# Nanobody mutations against Xenorhabdus CcdB

The target was the toxin CcdB from Xenorhabdus.

Target sequence: MQFIVYQYKRKESKYSLLIDVQSDIIETPGRRMVIPLIEAYHFSNKVNRHLFPIVQIEHKDYQLLTTELSSIPENVIGEKIADATQWSTSIKDALNLLFWGI

Starting nanobody, numbered sequentially like the target: QVQLVESGGGLVQAGGSLRLSCAASGSILSTRASGWYRQAPGKQRELVAAILKGGFILYADSVKGRFTLSRDNAKNTVYLQMNSLKPEDTAVYYCNVGVFDSYWGQGTQVTVSS

Here is the predicted structure of the unmutated complex.
């Protein structure tokens, strides 16, 4: 479901939260378009917060890794963790920046 | 079908340096995120450093300023230069390519003695 944060259940990675960014009316049987979330870290260079926005999930800050947008199988999407709809504008702006430079 | 081969681990004294290498068997590094994780005995695996698509680099706070991640797309190899090593850096270091459909190396042991 769009803007819902899920646990990634592949292998032993406990750091991989993902956010579904695919429209709920666009059907792709067995797959979803997602962006990974990682707890905030120092980038080696100043990072554009518009391209890599911060979202807060369960009282922790996460960086949206927008360049890592991927299609993944639904069967590796795990438990719902949170609803990030309040950050939908920041996420859409990041996607627009990624695709169109605006 | 992708194989990752780590090298460069070993025993080193505190304050020393090591360079880890990860060679991929395919031309996958230019189109995927890649980096290094580590796992110490009795601890969870943690991210050390990663390079994202587009060349953006992430570091764990514990290694910032001491470790440098780099990538050579022509050699299909990612490197981790580890300087000013500390005993708490002792772990098995794993090369990783990809985020969701990811590939892992076998791991290479790094041991830092005091």

All structures and binding changes described here are computational predictions, not experimental observations.

## Round 1: F56L

The CDR2 mutation F56L was predicted to impair binding. In the starting design, the nanobody's F56 lay against target F52. The leucine variant could not be placed reliably on the target, so its contacts were unknown. Leucine is hydrophobic but lacks a broad, flat ring, which may have mattered beside an aromatic partner. The starting design remained the current lead.

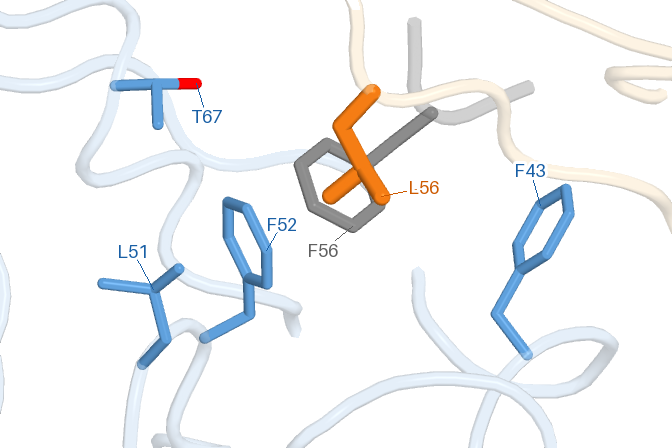
F56L is shown near target F43, L51, F52 and T67, with the old side chain gray, the new one orange and target residues blue, as in all close-ups. Each close-up shows one of several predicted models, with close polar atoms joined by dashes; a bond that most other predictions lack is treated as absent in the text.

## Round 2: L52D

Predicted binding was much weaker with L52D, also in CDR2. The original leucine touched target L65 and E68, whereas the variant yielded no dependable model of the complex. Aspartate would have put a negative charge beside a hydrophobic residue and an acidic one, probably suiting neither. The mutation was dropped.

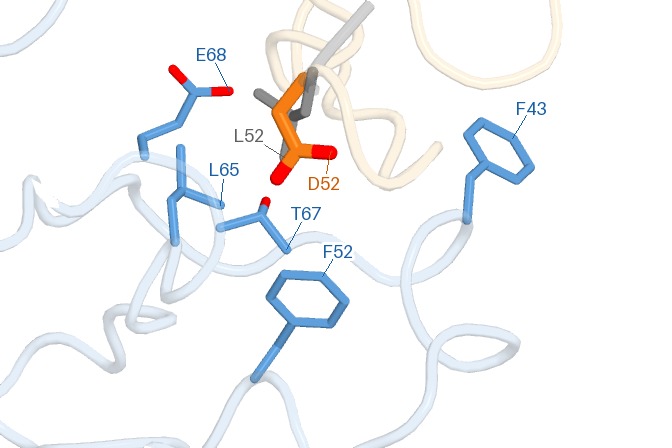
L52D is shown with target F43, F52, L65, T67 and E68.

## Round 3: V99K

Predicted affinity increased with V99K in CDR3. Valine had rested against target P36 and E68. Lysine gave up P36, stayed against E68 and formed a hydrogen bond to the backbone of target L69. Its long chain plausibly allowed it to keep nonpolar contact while reaching a polar partner. A positive charge near E68 may also have helped, although no salt bridge appeared.

Elsewhere, nanobody Y37 met target K14, nanobody L52 met target F52, and nanobody F56 met target T67, while the nanobody's K53 stopped leaning on E68. The V99K design became the current lead.

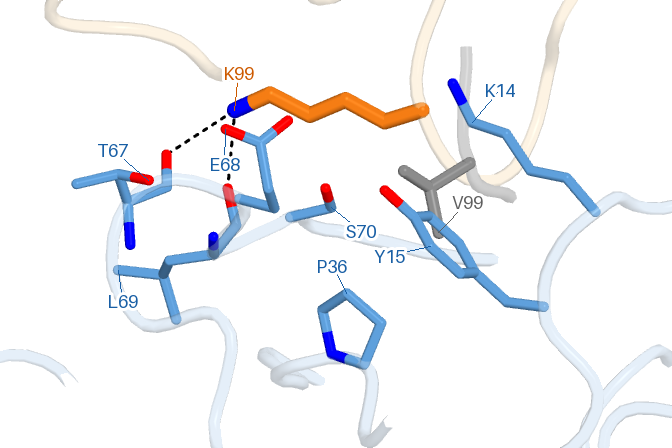
V99K is shown among target K14, Y15, P36, T67, E68, L69 and S70.

## Round 4: F56Y

F56Y was predicted to be tolerated, leaving binding about the same. Tyrosine touched target L51, F52 and T67, just as phenylalanine did in the current lead, and its hydroxyl found no hydrogen-bond partner on the target. A backbone hydrogen bond from nanobody F100 to target Y8 disappeared without evident cost. Together with the leucine result, this suggested that the aromatic ring was the useful feature. The current lead kept F56.

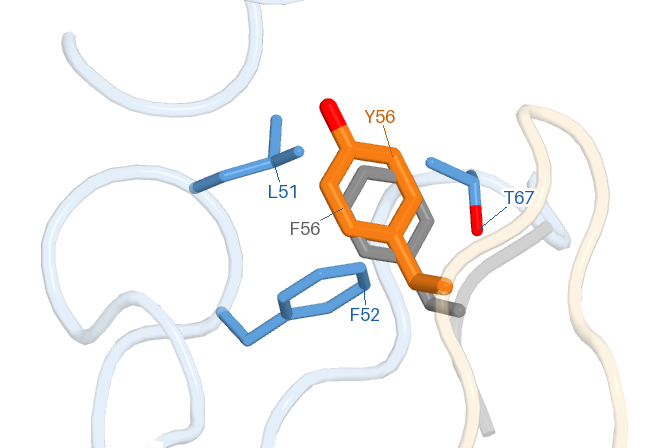
F56Y is shown beside target L51, F52 and T67.

## Round 5: K53L, Y59H and N96D

The combination of K53L and Y59H in CDR2 with N96D in CDR3 was predicted to be severely damaging. In the current lead, the K53 backbone hydrogen-bonded to target T67 and E68, Y59 only grazed target H42, and N96 lay against target K14 and hydrogen-bonded to it.

No trustworthy binding arrangement emerged for the variant. Leucine removed a positive charge near E68, and aspartate altered a polar contact with K14, but the loss could not be assigned to any single mutation. None was kept.

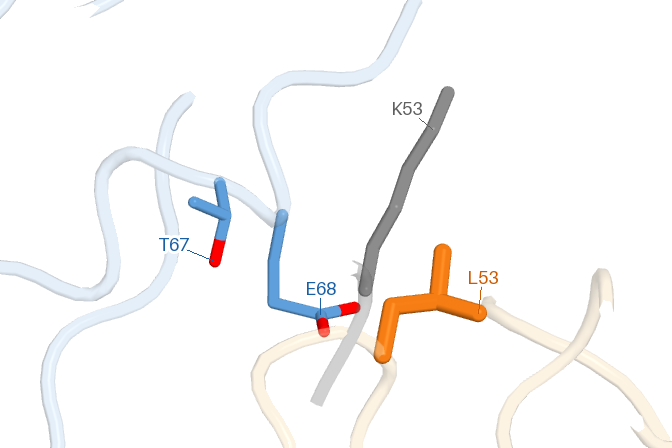
The K53L mutation is shown beside target T67 and E68.

## Round 6: K53T

On its own, K53T was predicted to improve binding. Lysine had hydrogen-bonded to target T67 and E68 through its backbone alone. Threonine retained the backbone bond to E68, exchanged the one to T67 for close side-chain contact, and added a side-chain hydrogen bond to E68. A short residue bearing both a hydroxyl and a methyl group apparently suited this spot better than a long, flexible cation, even next to a glutamate. K53T joined V99K in the current lead.

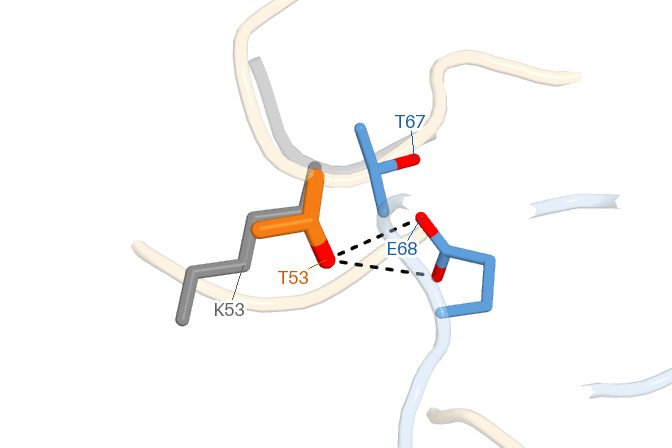
K53T is shown with target T67 and E68.

## Round 7: K99V

Predicted affinity decreased when K99V restored the original valine. Valine touched target Y15 and E68 but could not reproduce the lysine's hydrogen bond to the L69 backbone. The reversal supported the inference that reach and a polar, charged tip were valuable here, now also in the presence of T53. K99 stayed.

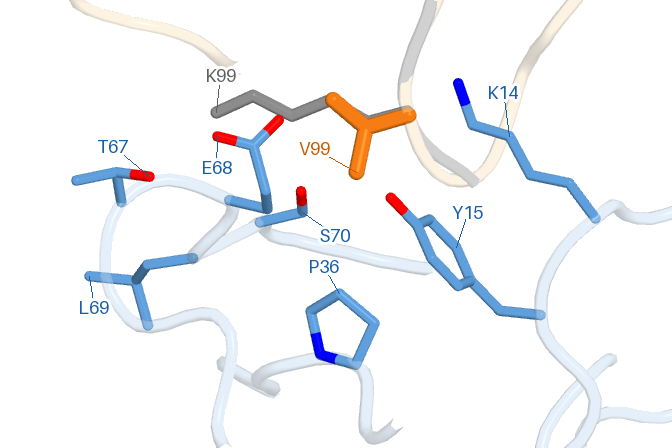
K99V is shown among target K14, Y15, P36, T67, E68, L69 and S70.

## Round 8: G98Y

G98Y in CDR3 was predicted to impair binding greatly. The glycine backbone had hydrogen-bonded to target K14, and with tyrosine the nanobody's position on the target became uncertain. Glycine fits tight spaces and adopts backbone angles that other residues disfavor, so a side chain may have crowded the interface or distorted the loop. G98 was retained.

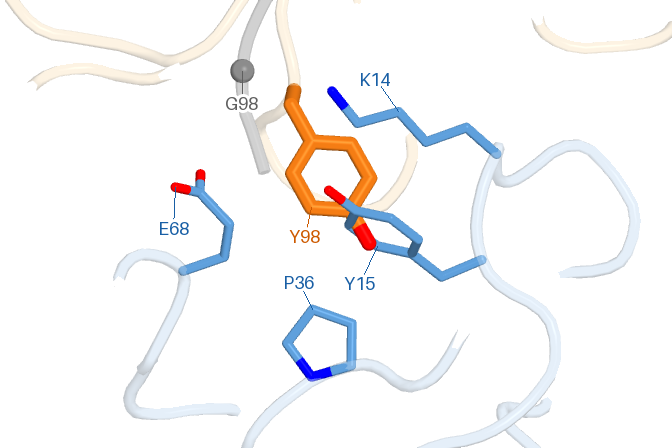
The G98Y variant is laid onto the earlier design's pose, near target K14, Y15, P36 and E68.

## Round 9: A33S, L52I and Y59V

Predicted binding was stronger with A33S in CDR1 combined with L52I and Y59V in CDR2. Alanine had only brushed target K14 and E68, whereas serine hydrogen-bonded to E68, giving that carboxylate another small hydroxyl partner. Isoleucine preserved the leucine's contacts with target F52 and E68 but lost L65. At position 59, the tyrosine's marginal contact with target H42 gave way to a hydrogen bond between the two backbones.

The nanobody also gained backbone hydrogen bonds from L47 to target Y41 and from I57 to target N45, and its F56 reached target F43. These changes suggested that CDR2 had settled more closely along the target loop spanning Y41 to N45, perhaps helped by valine's preference for an extended backbone. The individual contributions could not be separated, and all three mutations entered the current lead.

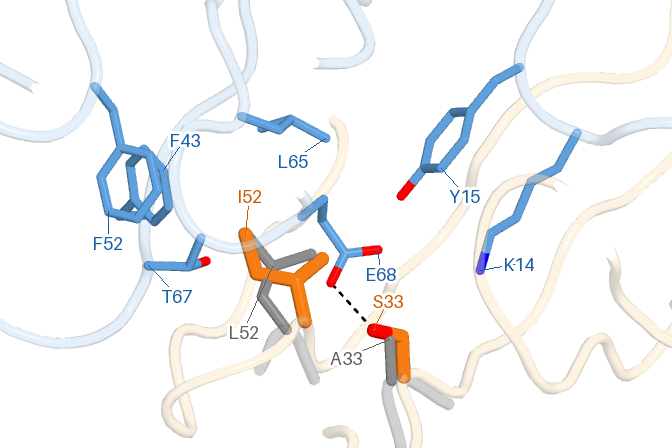
L52I and A33S are shown with target K14, Y15, F43, F52, L65, T67 and E68.

## Round 10: G98N

Predicted affinity fell sharply with G98N. Asparagine preserved the backbone hydrogen bond to target K14 and added no contact, while the bond from nanobody L47 to target Y41 was lost. These small differences did not explain so large a drop. Since both tyrosine and asparagine fared poorly, the loop probably depended on glycine's size or backbone freedom. The mutation was discarded.

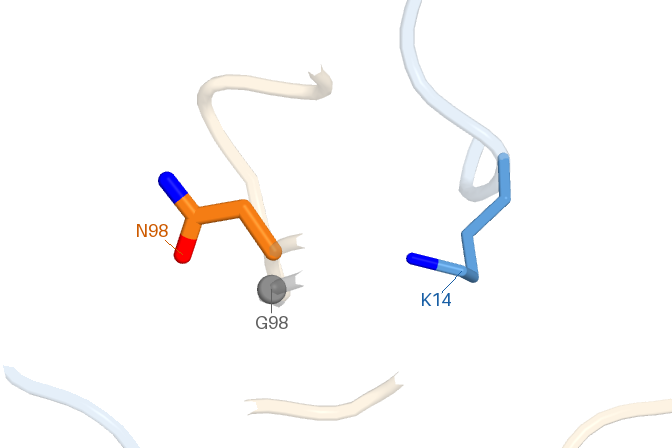
G98N is shown next to target K14.

## Round 11: F56M

F56M was predicted to be highly damaging. By this round, the phenylalanine lay among target F43, V47, L51, F52 and T67, a largely hydrophobic patch. Methionine reached only V47 and F52. Nanobody L47 also lost its hold on target Y41, and I57 lost its backbone pairing with target S44. A flexible chain apparently could not cover the patch or steady the neighboring segment as a rigid ring did. The current lead was unchanged.

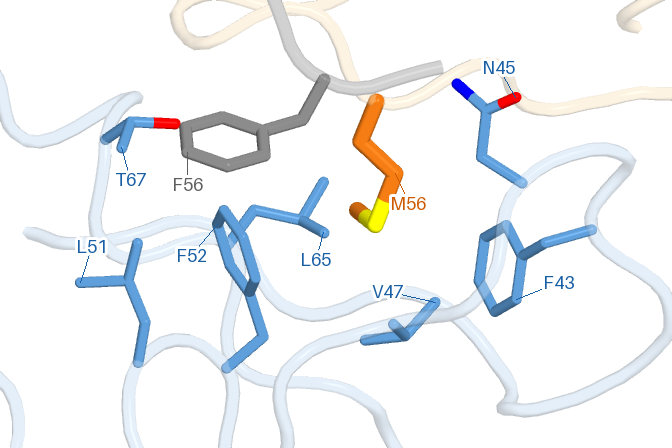
F56M is shown among target F43, N45, V47, L51, F52, L65 and T67.

## Round 12: S102T

S102T in CDR3 was predicted to be advantageous. Serine had made only glancing contact with target K14. Threonine nestled against S13 and K14 and hydrogen-bonded to the K14 backbone, its extra methyl group plausibly filling space and orienting the hydroxyl.

The gain came despite the loss of hydrogen bonds from nanobody L47 to target Y41 and from nanobody D61 to target H42. Nanobody N96 also ceased to lie against K14, though it kept its hydrogen bond. S102T was carried into the current lead.

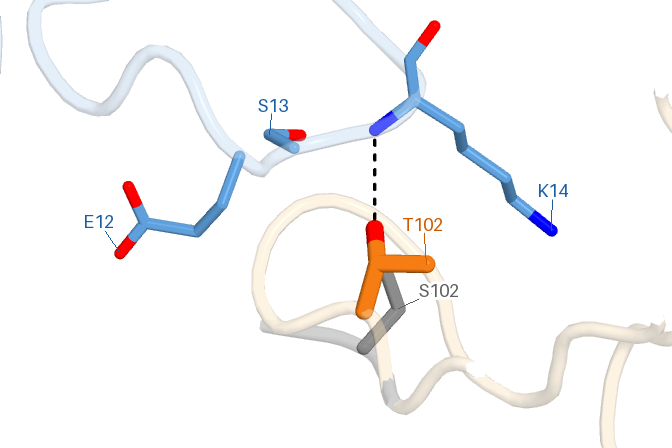
S102T is shown with target E12, S13 and K14.

## Round 13: T53N

Predicted binding was far weaker with T53N. Asparagine kept the backbone hydrogen bonds to target T67 and E68 and still touched T67, but its side chain bonded to the T67 backbone instead of to E68. Nanobody D61 regained contact with target H42, while T102 slipped off target S13. As lysine had also lacked the side-chain bond to E68, that interaction seemed the likeliest source of threonine's advantage. T53 was kept.

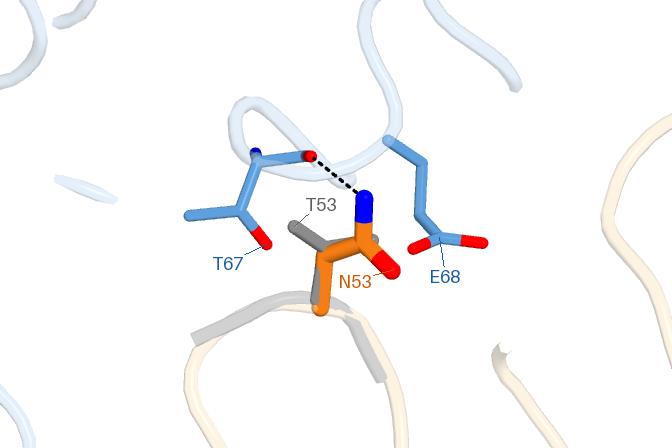
T53N is shown beside target T67 and E68.

## Round 14: K99T

K99T brought a large decrease in predicted affinity. Lysine in the current lead lay along target E68 and hydrogen-bonded to S70 and the L69 backbone. Threonine made neither bond and, like valine in round 7, simply touched Y15 and E68. Nanobody F100 and T102 both lost contact with target S13, and F56 lost target F43. A hydroxyl on a short side chain apparently could not replace the lysine's reach and charge, so K99 remained.

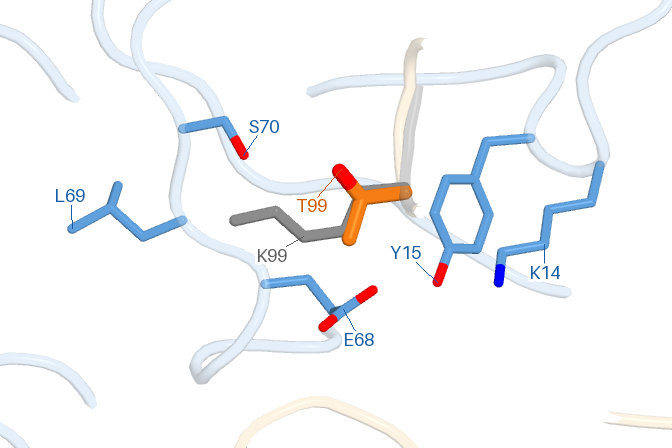
K99T is shown among target K14, Y15, E68, L69 and S70.

## Round 15: F100Y

F100Y in CDR3 was predicted to impair binding severely. Phenylalanine occupied a mostly hydrophobic pocket formed by target Y8, Y15, L18, V34, P36, S70 and I72, with its backbone bonded to S13. Tyrosine kept all of this and added hydrogen bonds to Y8 and the E68 backbone. Nanobody I52 and D61 also gained contact with target L65 and H42, respectively.

However, the nanobody lost hydrogen bonds from N96 to K14 and from K99 to the L69 backbone, along with the contact between T102 and S13. Burying the hydroxyl may have been costly or may have shifted CDR3, though the contacts alone did not account for the size of the drop. F100 stayed.

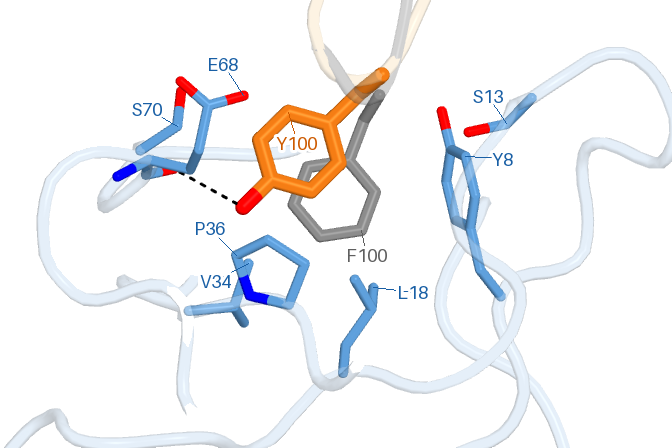
F100Y is shown with target Y8, S13, L18, V34, P36, E68 and S70.

## Round 16: F56D

With F56D, predicted binding was much weaker. Of the phenylalanine's partners on the target, F43, V47, L51, F52 and T67, aspartate retained only F52. Framework residues L47 and A60 also lost contact with target Y41, and K64 no longer rested against target H42. A short, charged side chain probably left the hydrophobic patch uncovered and loosened this side of the interface. The mutation was not adopted.

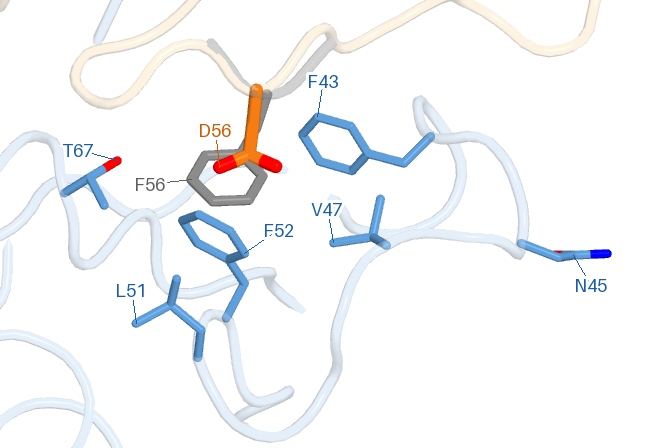
F56D is shown among target F43, N45, V47, L51, F52 and T67.

## The resulting design

The best design overall came from round 12 and carried A33S, L52I, K53T, Y59V, V99K and S102T. Its predicted binding was much stronger than that of the starting nanobody, and its interface was modelled with confidence.

Final sequence: QVQLVESGGGLVQAGGSLRLSCAASGSILSTRSSGWYRQAPGKQRELVAAIITGGFILVADSVKGRFTLSRDNAKNTVYLQMNSLKPEDTAVYYCNVGKFDTYWGQGTQVTVSS

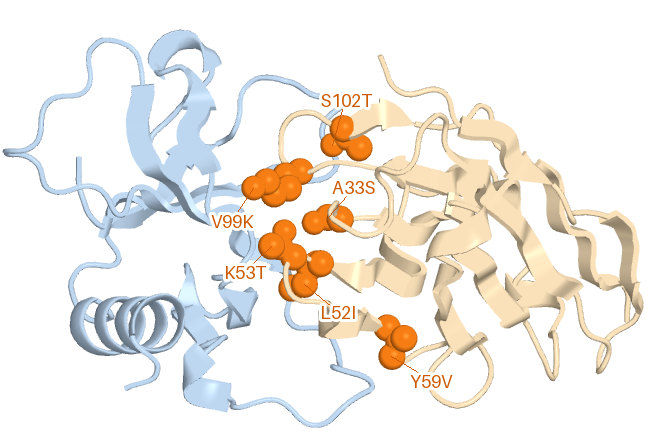
The whole final complex is shown with the target pale blue, the nanobody pale orange and side chains that differ from the start as orange spheres.

## What the predictions favored on CcdB

The predictions favored aromatic side chains at two hydrophobic sites. Nanobody F100 filled the pocket around target Y8, L18, V34, P36 and I72, where tyrosine was a poor substitute. F56 covered target F43, V47, L51 and F52, where tyrosine was tolerated but leucine, methionine and aspartate were not.

Around target E68, the favored arrangement was threonine at nanobody position 53 and lysine at 99, reaching to target L69 and S70. Serine at 33, isoleucine at 52 and valine at 59 were favored as a group, with the backbones of I57 and V59 pairing with target S44 and H42.

Along the target loop from R10 to K14, the predictions favored glycine at nanobody position 98 and threonine at 102. N96, framework residues Y37 and W104, and a salt bridge from D101 to target R10 completed that edge, though none was tested alone.

The predictions argued against aspartate at nanobody position 52 or 56, lysine or asparagine at 53, a side chain at 98, short residues at 99 and an added hydroxyl at 100, even one that formed a new hydrogen bond.